# Design review: a minibinder for 5-formyltetrahydrofolate cyclo-ligase

The target is 5-formyltetrahydrofolate cyclo-ligase from Pezizomycotina.

Target sequence: MPTGEVDTTAIVQDAFGQGKRVFIPFTHKAMPAPTQGEDQKPSVMDMVSLDSPEDYQGLKRNSWGIPTPTKKSLETRENCIDELRAGKAGLDLIVMPGVAFDGGGRRLGHGKGYYDYFLRRYSEEAGGKVPFTVGVALKDQFLDPPANVPVGDKDWPLDVIIVGDGSVVRR

Starting binder: MSENRVALPIRSPSGELVEVRVFGDPDEEEYEIVREAVEEVLNKNRSLSSREYRLEVLRELLKRLDRRVIGVSI

Modelled complex:
């Protein structure tokens, strides 16, 4: 059973209860597809603000199961890249519940490296800085040994991955 | 292979093993807060499902880290 389906609702609720600002992934296709092309543009990930836990709970899920704001509502949401361009502080922390990782601490998942590309864009706007990043996984979600395929020099491993050995689910 | 990879095991009183694997460069305070959050969850919760464990660790981290602007990514 893949463990990347952790319900994030409780995490969002707790963060708002502590008075934090909360941003979530927003994935969209680049410009509308050209008339000669179909749906070929890669999806691009940004991070956009939530207004409340109720806002989050009311979002419809996209084809990846990710709650996604409507296009219209994006006109009033904050985008973390835009905030960096405006000289504001960016994200202090990104938490990543329950995805697979490779032996170098890089996030695995379907898609086209949305996370890596987002952090590259973030870093370009933040003078080389990125948020503190923490993942949580079980040992079997962590691909170990070091036979991972090498990646480019803009790999974005998480700072910390907390890895349980699975014993906490004993019967 | 990352040169910053460090695995630091934490063992619960009942023998569960949790590793805090470091691939970036957290400062000592960041690392210690992560370690303390894991210890708190393991000490308070003797039997957790995989889903409960992951959720509780993240909740404890948010509580302990003085971070105001957070991203939550799946």
């Amino acid at each position: 059973m893949p463990t990347g389906e952790v319900d994030t609702t409780a995490i969002v609720q707790d963060a708002f209860g502590q008075g934090k600002r909360v941003f979530i992934p927003f994935t969209h296709k680049a410009m509308p597809a050209p008339t000669q092309g179909e749906d070929q543009k890669p999806s691009v990930m940004d991070m956009v603000s939530l207004d409340s836990p109720e806002d989050y709970q009311g979002l419809k899920r996209n084809s990846w199961g990710i709650p996604t704001p409507t296009k219209k509502s994006l006109e009033t949401r904050e985008n973390c890249i835009d905030e960096l361009r405006a000289g504001k502080a960016g994200l202090d922390l990104i938490v990543m519940p329950g995805v697979a990782f490779d032996g170098g601490g890089r996030r695995l998942g379907h898609g086209k490296g949305y996370y890596d590309y987002f952090l590259r864009r973030y870093s370009e706007e933040a003078g080389g800085k990125v948020p503190f990043t923490v993942g949580v996984a079980l040992k079997d979600q962590f691909l170990d040994p070091p036979a991972n395929v090498p990646v480019g020099d803009k790999d974005w491993p998480l700072d910390v991955i907390i890895v349980g050995d699975g014993s906490v689910v004993r019967r | 292979m990352s040169e910053n990879r460090v695995a630091l095991p934490i063992r619960s009183p009942s023998g569960e093993l949790v590793e805090v694997r470091v691939f970036g460069d957290p400062d000592e305070e960041e690392y210690e807060i992560v370690r303390e959050a894991v210890e708190e969850v393991l000490n308070k919760n003797r039997s957790l499902s995989s889903r409960e464990y992951r959720l509780e660790v993240l909740r404890e981290l948010l509580k302990r880290l003085d971070r105001r602007v957070i991203g939550v990514s799946i």

Nothing here is measured; every structure and every effect on binding is a computed prediction.

## 1. V34I and R54W

Binder V34, in helix 1, rests against target F132 and I162. Binder R54, in helix 2, hydrogen-bonds to target T3 and touches V136. Taken as a pair, the swaps appear to disfavor predicted binding, so the starting binder remains the working design.

I34 trades target F132 for V160, while W54 spreads across target V136, L138 and I162 through G164. Binder strand 2 loses backbone bonds to target V163 and D165, suggesting that the added bulk disturbs strand pairing.

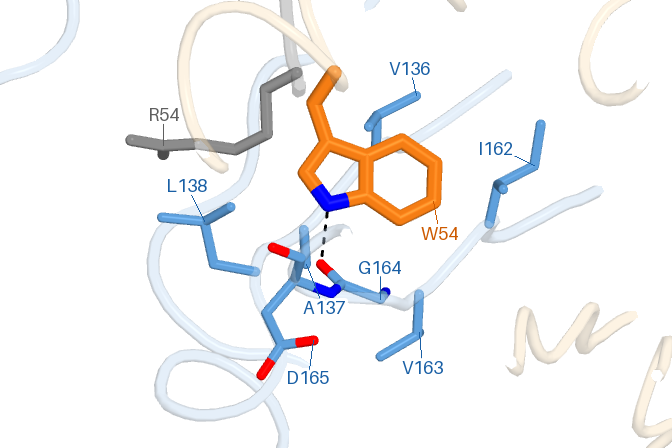
R54W, with the old side chain gray, the new one orange, and target residues including V136, L138 and I162 blue. These views use one predicted model apiece and draw its polar contacts as dashes; the discussion ignores those that don't recur across predictions.

## 2. V6R and V69N

Binder V6, in strand 1, has no lasting target contact; V69, in strand 3, touches target R21, F23 and L91. Compared with the working design, this variant shows a gain in predicted affinity, and both swaps carry forward.

N69 keeps the backbone pairing and adds hydrogen bonds to target R21 and the G90 backbone. An amide plausibly suits this partly polar spot, though R6, still without a steady contact, could contribute indirectly.

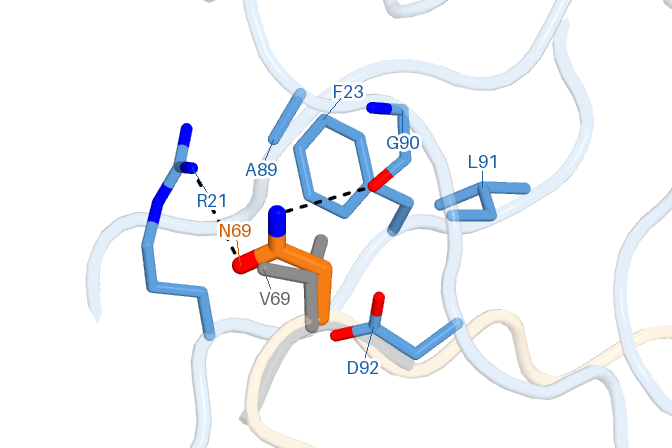
V69N beside target R21, F23, G90 and L91.

## 3. L17Y and V72L

Binder L17, in strand 2, grazes target V163 and G164; V72, in strand 3, pairs with target F23 and touches V95. Prediction for L17Y with V72L: probably weaker binding. The working design stands.

Y17 pairs with target D165, and L72 reaches target T8 and P97, while binder L62 leaves target A15. These mostly added contacts do not explain the likely loss.

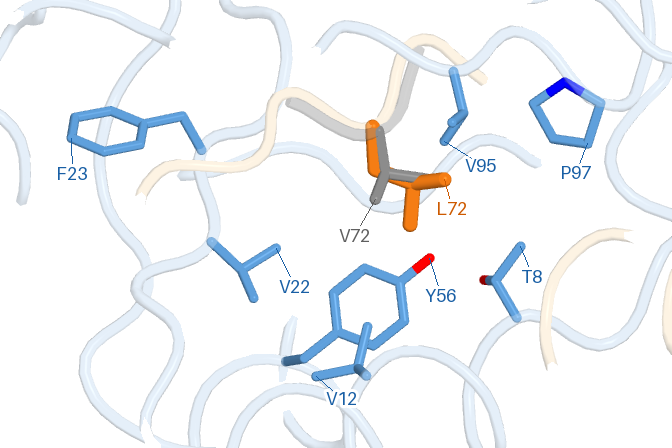
V72L among target T8, F23, V95 and P97.

## 4. E19Y and G24H

Binder E19, in strand 2, pairs backbones with target V163; G24, in the following loop, does so with target L158 and D159. Flag on this pair: a predicted affinity loss, so neither swap is kept.

Both positions lose their backbone bonds, with Y19 only brushing the target and H24 leaning on target P157. Glycine may permit a close approach that a side chain obstructs, but either swap could be responsible.

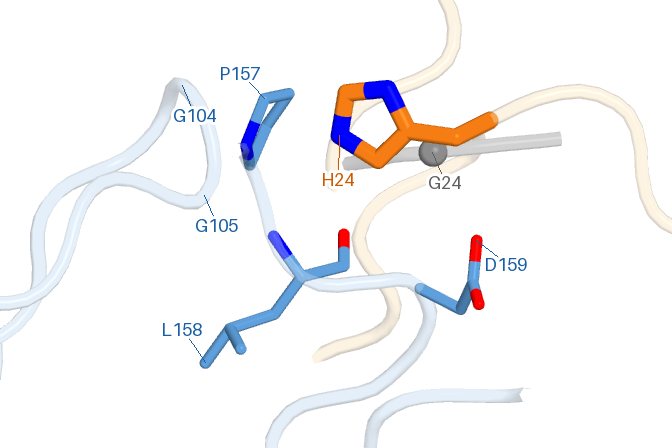
G24H near target P157, L158 and D159.

## 5. F23A and R59I

Binder loop residue F23 lies against target G104, G105, F142 and I161; R59, in helix 2, forms a salt bridge with target D14. If you make both swaps, predicted binding drops sharply, and the working design stays.

A23 hardly reaches the target and loses its backbone bond to target D159. I59 still touches target D14 but cannot pair charges. The variant likely gives up both an aromatic anchor and an electrostatic one.

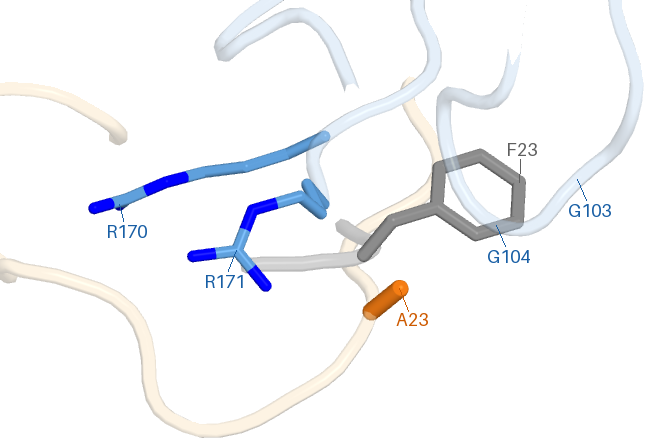
F23A near target G103 and G104, with the old binder laid onto the new pose.

## 6. E19F and V20Y

In binder strand 2, E19 pairs with target V163, and V20 skims target V160 and I161. The pair is worth a look because it impairs modelled binding; it is set aside.

The binder shifts, with F19 on target V160 and Y20 on target F142 and P145. Y20 takes over the backbone bond to target I161 from binder R21, suggesting that the rings pull the strand out of register.

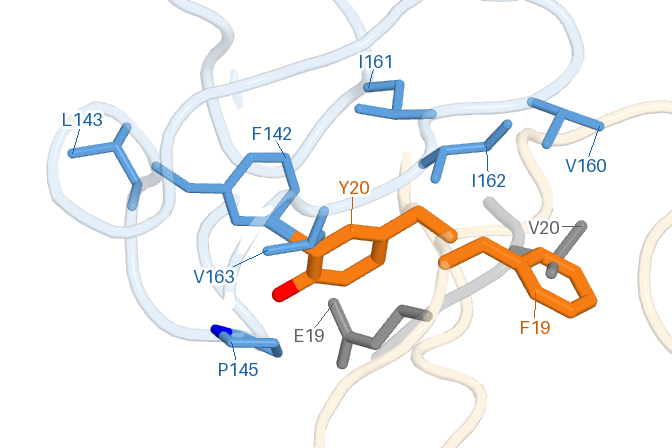
V20Y and E19F near target F142, P145, V160 and I161, with the old binder laid onto the new pose.

## 7. V34P and R51N

Binder V34 contacts target F132 and I162; R51, in helix 2, touches target E5 and forms a salt bridge with D7. Taken together, the swaps appear to strongly disfavor predicted binding, and both are dropped.

P34 has no steady contact, N51 lacks the salt bridge, and binder G24 and D25 lose their backbone bonds to the target. Proline has no backbone NH and may distort helix 1, displacing the preceding loop.

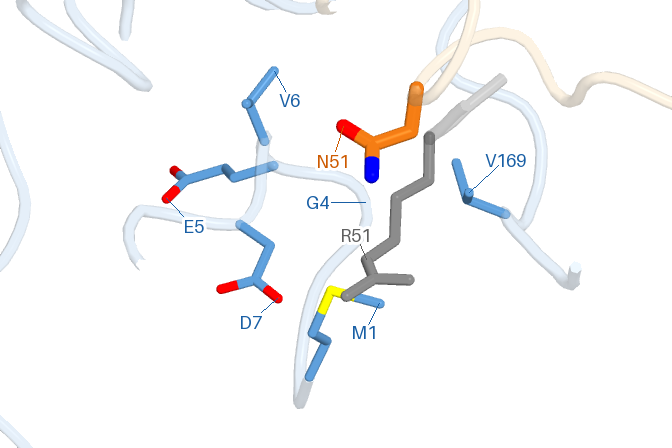
R51N near target E5, V6 and D7.

## 8. V34T and R59E

Binder V34 sits on target F132 and I162, while R59 pairs with the charge of target D14. Against the working design, this variant shows a large loss of predicted affinity and is not adopted.

The pose moves, T34 leaves target F132, and strand 2 loses backbone bonds to target I161 and V163. E59 puts a negative charge beside target D14. Repulsion is a likely cause, possibly compounded by threonine's hydroxyl on a nonpolar patch.

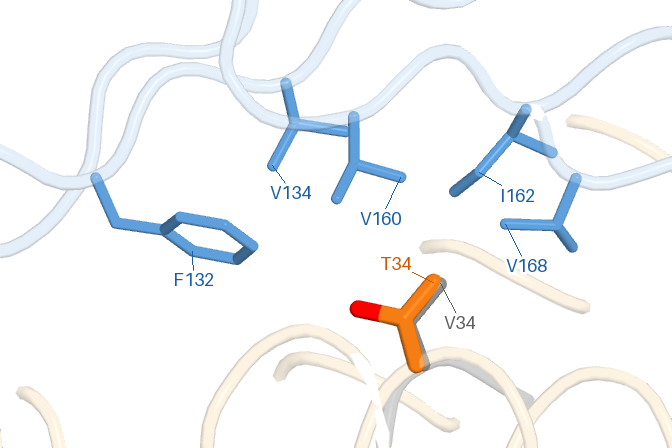
V34T among target F132, V160, I162 and V168.

## 9. V34K and L65Q

Binder V34 touches target F132 and I162; L65, in the loop after helix 2, touches target L93 and F132 and bonds to K20. Prediction for V34K with L65Q: much weaker binding. Neither carries forward.

The variant cannot be placed reliably, so its contacts are unknown. Putting charged and polar groups on the same hydrophobic surface plausibly costs too much desolvation.

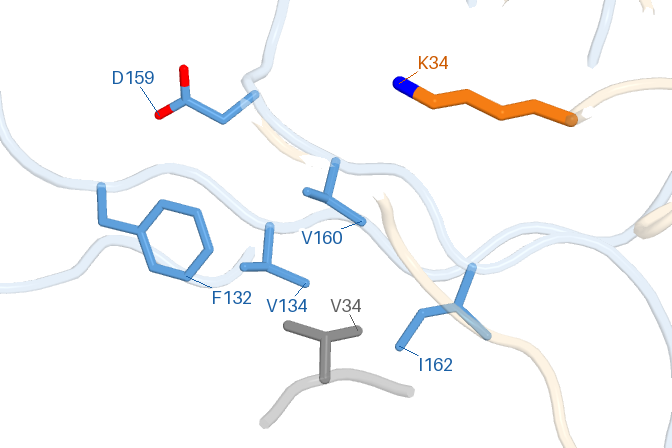
V34K near target F132 and I162, with the variant laid onto the earlier design's pose.

## 10. L42N and R51Q

Binder L42, in helix 1, makes no steady target contact; R51 touches target E5 and pairs with the charge of D7. Flag on these swaps: lower predicted affinity, leaving the working design unchanged.

Q51 only grazes target T3 and D7, and N42 still has no lasting contact. As with R51N, the missing salt bridge may matter, although losing leucine could also loosen the binder's own fold.

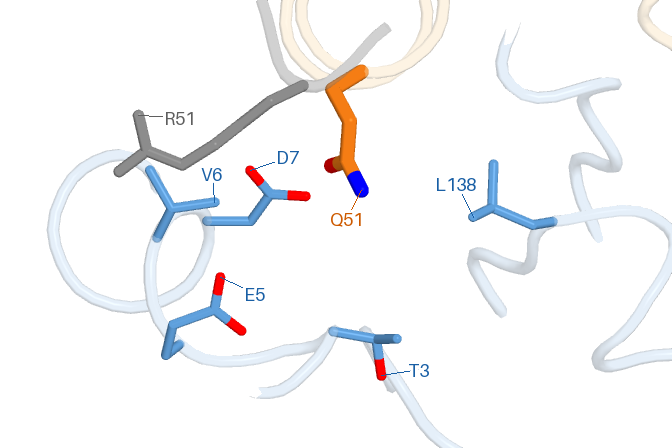
R51Q near target T3, E5 and D7.

## 11. R68M and I70T

Binder loop residue R68 hydrogen-bonds to target G19, R21 and D92. Binder I70, in strand 3, touches target K20 and L93 and pairs with target R21 and F23. If you make these swaps, expected binding falls steeply, so both are discarded.

No dependable pose emerges. Removing arginine's hydrogen-bond donors and part of isoleucine's nonpolar surface may unseat strand 3.

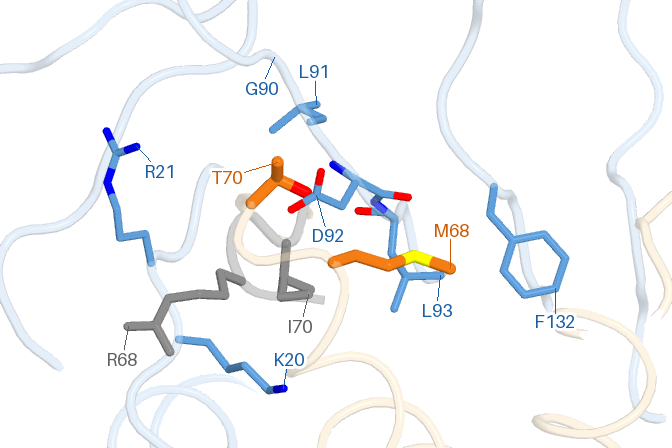
I70T and R68M near target K20, R21, D92 and L93, with the variant laid onto the earlier design's pose.

## 12. S14I and Y53N

Binder loop residue S14 brushes target V169; Y53, in helix 2, lightly meets target I162 and G164. This pair merits a look because it improves predicted binding, and it joins the working design.

I14 lies against target V168 and pairs backbones with V169, while N53 makes no steady contact. The new attachment near the target's C terminus is a plausible reason, but removing tyrosine may also help.

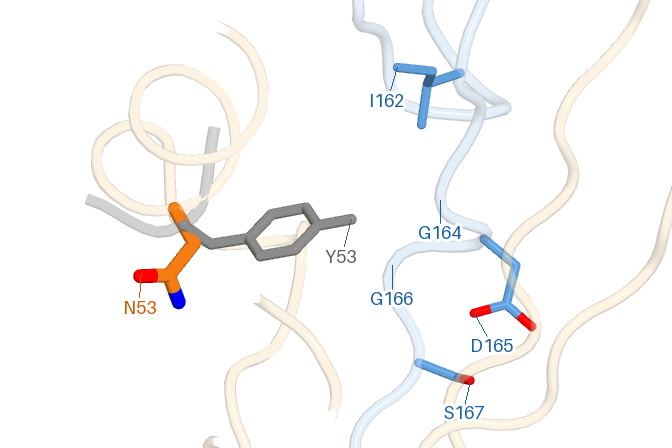
Y53N near target I162, G164 and D165.

## 13. V38A and K63R

Binder V38, in helix 1, touches target I162; K63, in helix 2, touches target Q18 and bonds to it through the backbone. Taken together, these swaps appear to heavily disfavor modelled binding, and neither is retained.

A38 loses target I162, as does binder V34, and R63 keeps only the backbone bond. Alanine is probably too short to support helix 1 here, though its effect is not isolated.

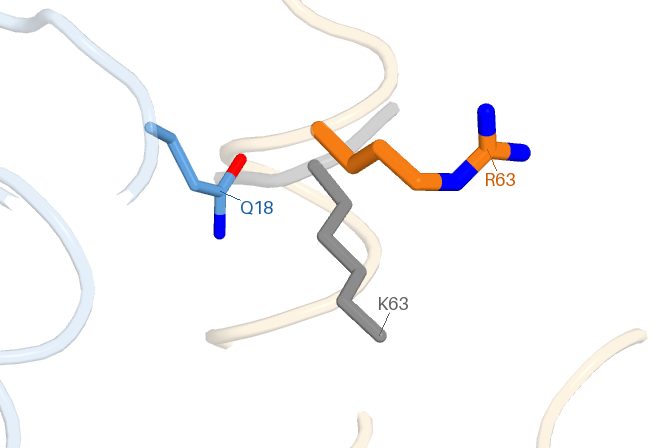
K63R beside target Q18.

## 14. L17M and R54D

Binder L17 bonds through its backbone to target D165, and R54 now lies along target V136, A137 and L138. Relative to the working design, the variant shows a large loss of computed affinity and is dropped.

M17 keeps the backbone pairing, but D54 reaches only target V136. Arginine's long chain can cover nonpolar surface while holding its charge away; aspartate likely brings a charge too close.

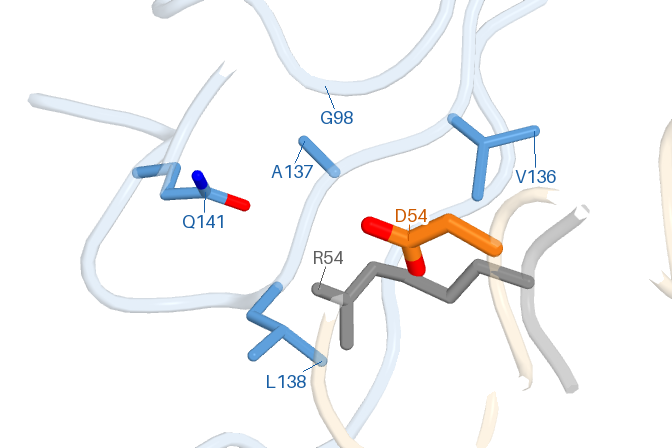
R54D beside target V136, A137 and L138.

## 15. L62S and G71A

Binder L62, in helix 2, touches target A15 and bonds to K20; G71, in strand 3, only pairs backbones with target L93 and V95. Prediction for L62S with G71A: stronger binding. Both enter the working design.

A71 keeps the pairing and sets its methyl against target F23, M47, L91 and I94, probably filling a hydrophobic hollow. S62 retains the backbone bond, and its smaller size may let binder I70 settle onto target A15 and V22.

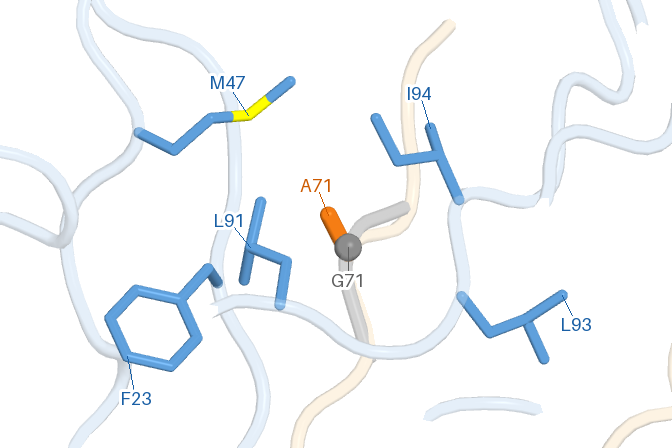
G71A among target F23, M47, L91 and I94.

## 16. S62E and A71M

Binder S62 bonds to target K20, and A71 nestles among target F23, M47, L91 and I94. Flag on this variant: a large predicted affinity loss, so S62 and A71 stay.

M71 extends to target P25 and Y115. E62 gains a salt bridge with target K20 but sits near the like charge of target D14. Crowding by methionine or repulsion from glutamate may outweigh the extra contacts.

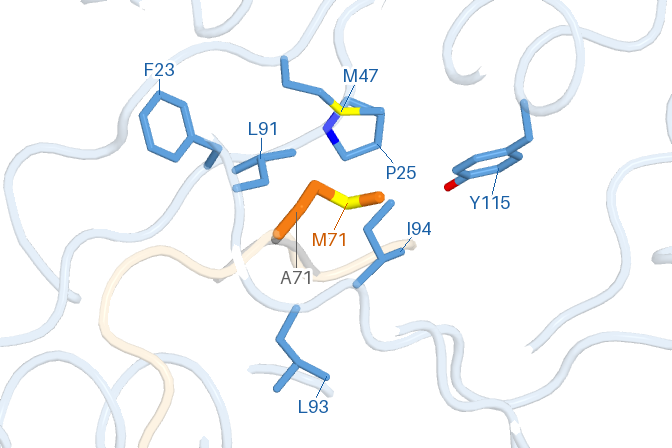
A71M among target F23, P25, M47 and Y115.

## 17. R21E and S62T

Binder R21, in strand 2, pairs with target I161 and touches V163; binder S62 bonds to target K20. If you make both swaps, predicted binding goes far down, and the working design holds.

E21 pairs with target V163 instead, binder F23 and G24 lose their bonds to target D159, and T62 makes only glancing contacts. Strand 2 seems to slip register, although which swap drives this is unclear.

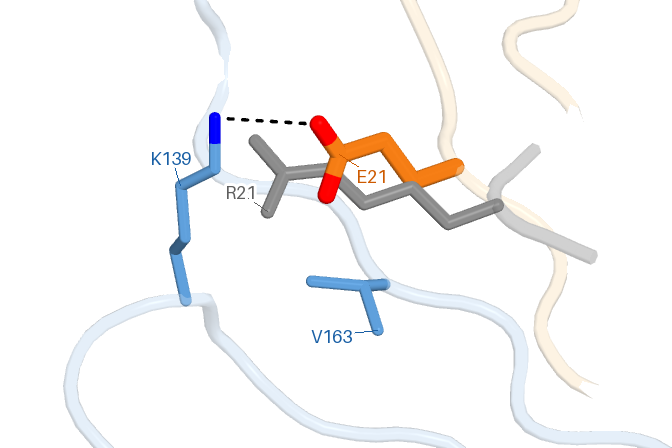
R21E near target K139 and V163, with the old binder laid onto the new pose.

## 18. G24N and E52T

Binder G24 pairs backbones with target D159; E52, in helix 2, has no lasting target contact. The pair deserves a look because it severely impairs predicted binding; neither swap is kept.

N24 loses the pairing and meets target P157, as H24 does in variant 4, while binder P26 and V34 leave target F132. T52 makes no steady contact. The repeated pattern suggests that this loop needs glycine.

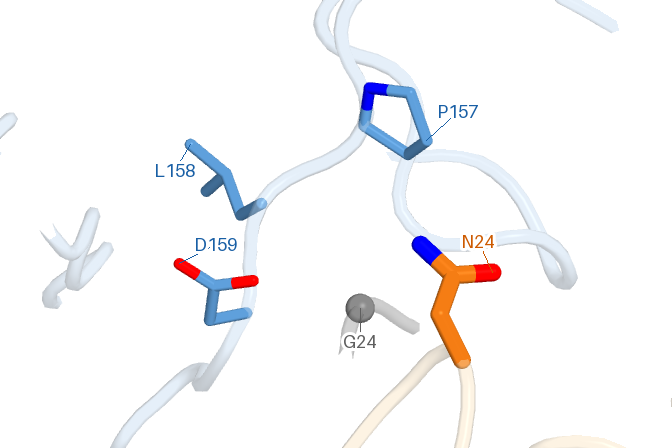
G24N near target P157, L158 and D159.

## The resulting design

The best design carries V6R, S14I, Y53N, L62S, V69N and G71A. It is predicted to bind far better than the starting binder, with a confidently modelled interface.

Final sequence: MSENRRALPIRSPIGELVEVRVFGDPDEEEYEIVREAVEEVLNKNRSLSSRENRLEVLRELSKRLDRRNIAVSI

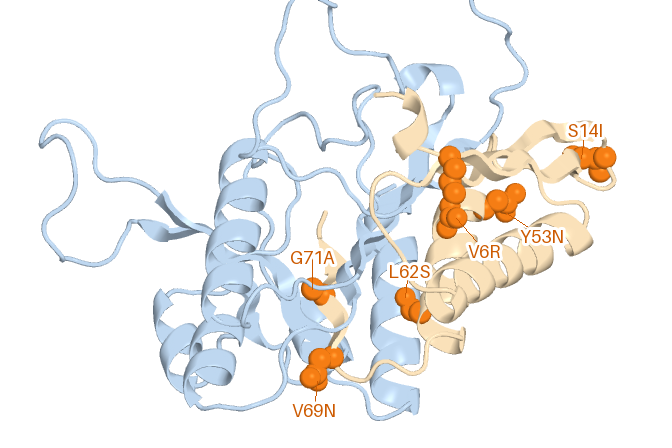
The final complex, with the target pale blue, the binder pale orange and side chains that differ from the start as orange spheres.

## What this target wants

The predictions favor backbone pairing at two sites: binder strand 2 and its following loop along target D159 to V163, and binder strand 3 between target R21 to F23 and D92 to V95. Because all swaps come in pairs, preferences at single positions are inferences.

In binder strand 3, the favored residues are a hydrogen-bonding N69, a nonpolar I70 and a small A71. After strand 2, they are an aromatic binder F23 and a glycine at 24. Binder V34, V38 and L65 supply hydrophobic cover for target L93, F132 and I162, and binder I14 may add a hold near target V168. In helix 2, the predictions favor a long R54 over target V136 to L138, a small S62, and positive charges at 59 and possibly 51, facing target D14 and D7 respectively.

They disfavor binders with aromatics at 19 and 20, acids at 21, 54, 59 or 62, extra bulk at 54 or 71, or polar or shortened replacements for the hydrophobic anchors. Every variant that replaces binder V34 fares worse, and added contacts tend not to pay when they cost the backbone pairing along target D159 to V163.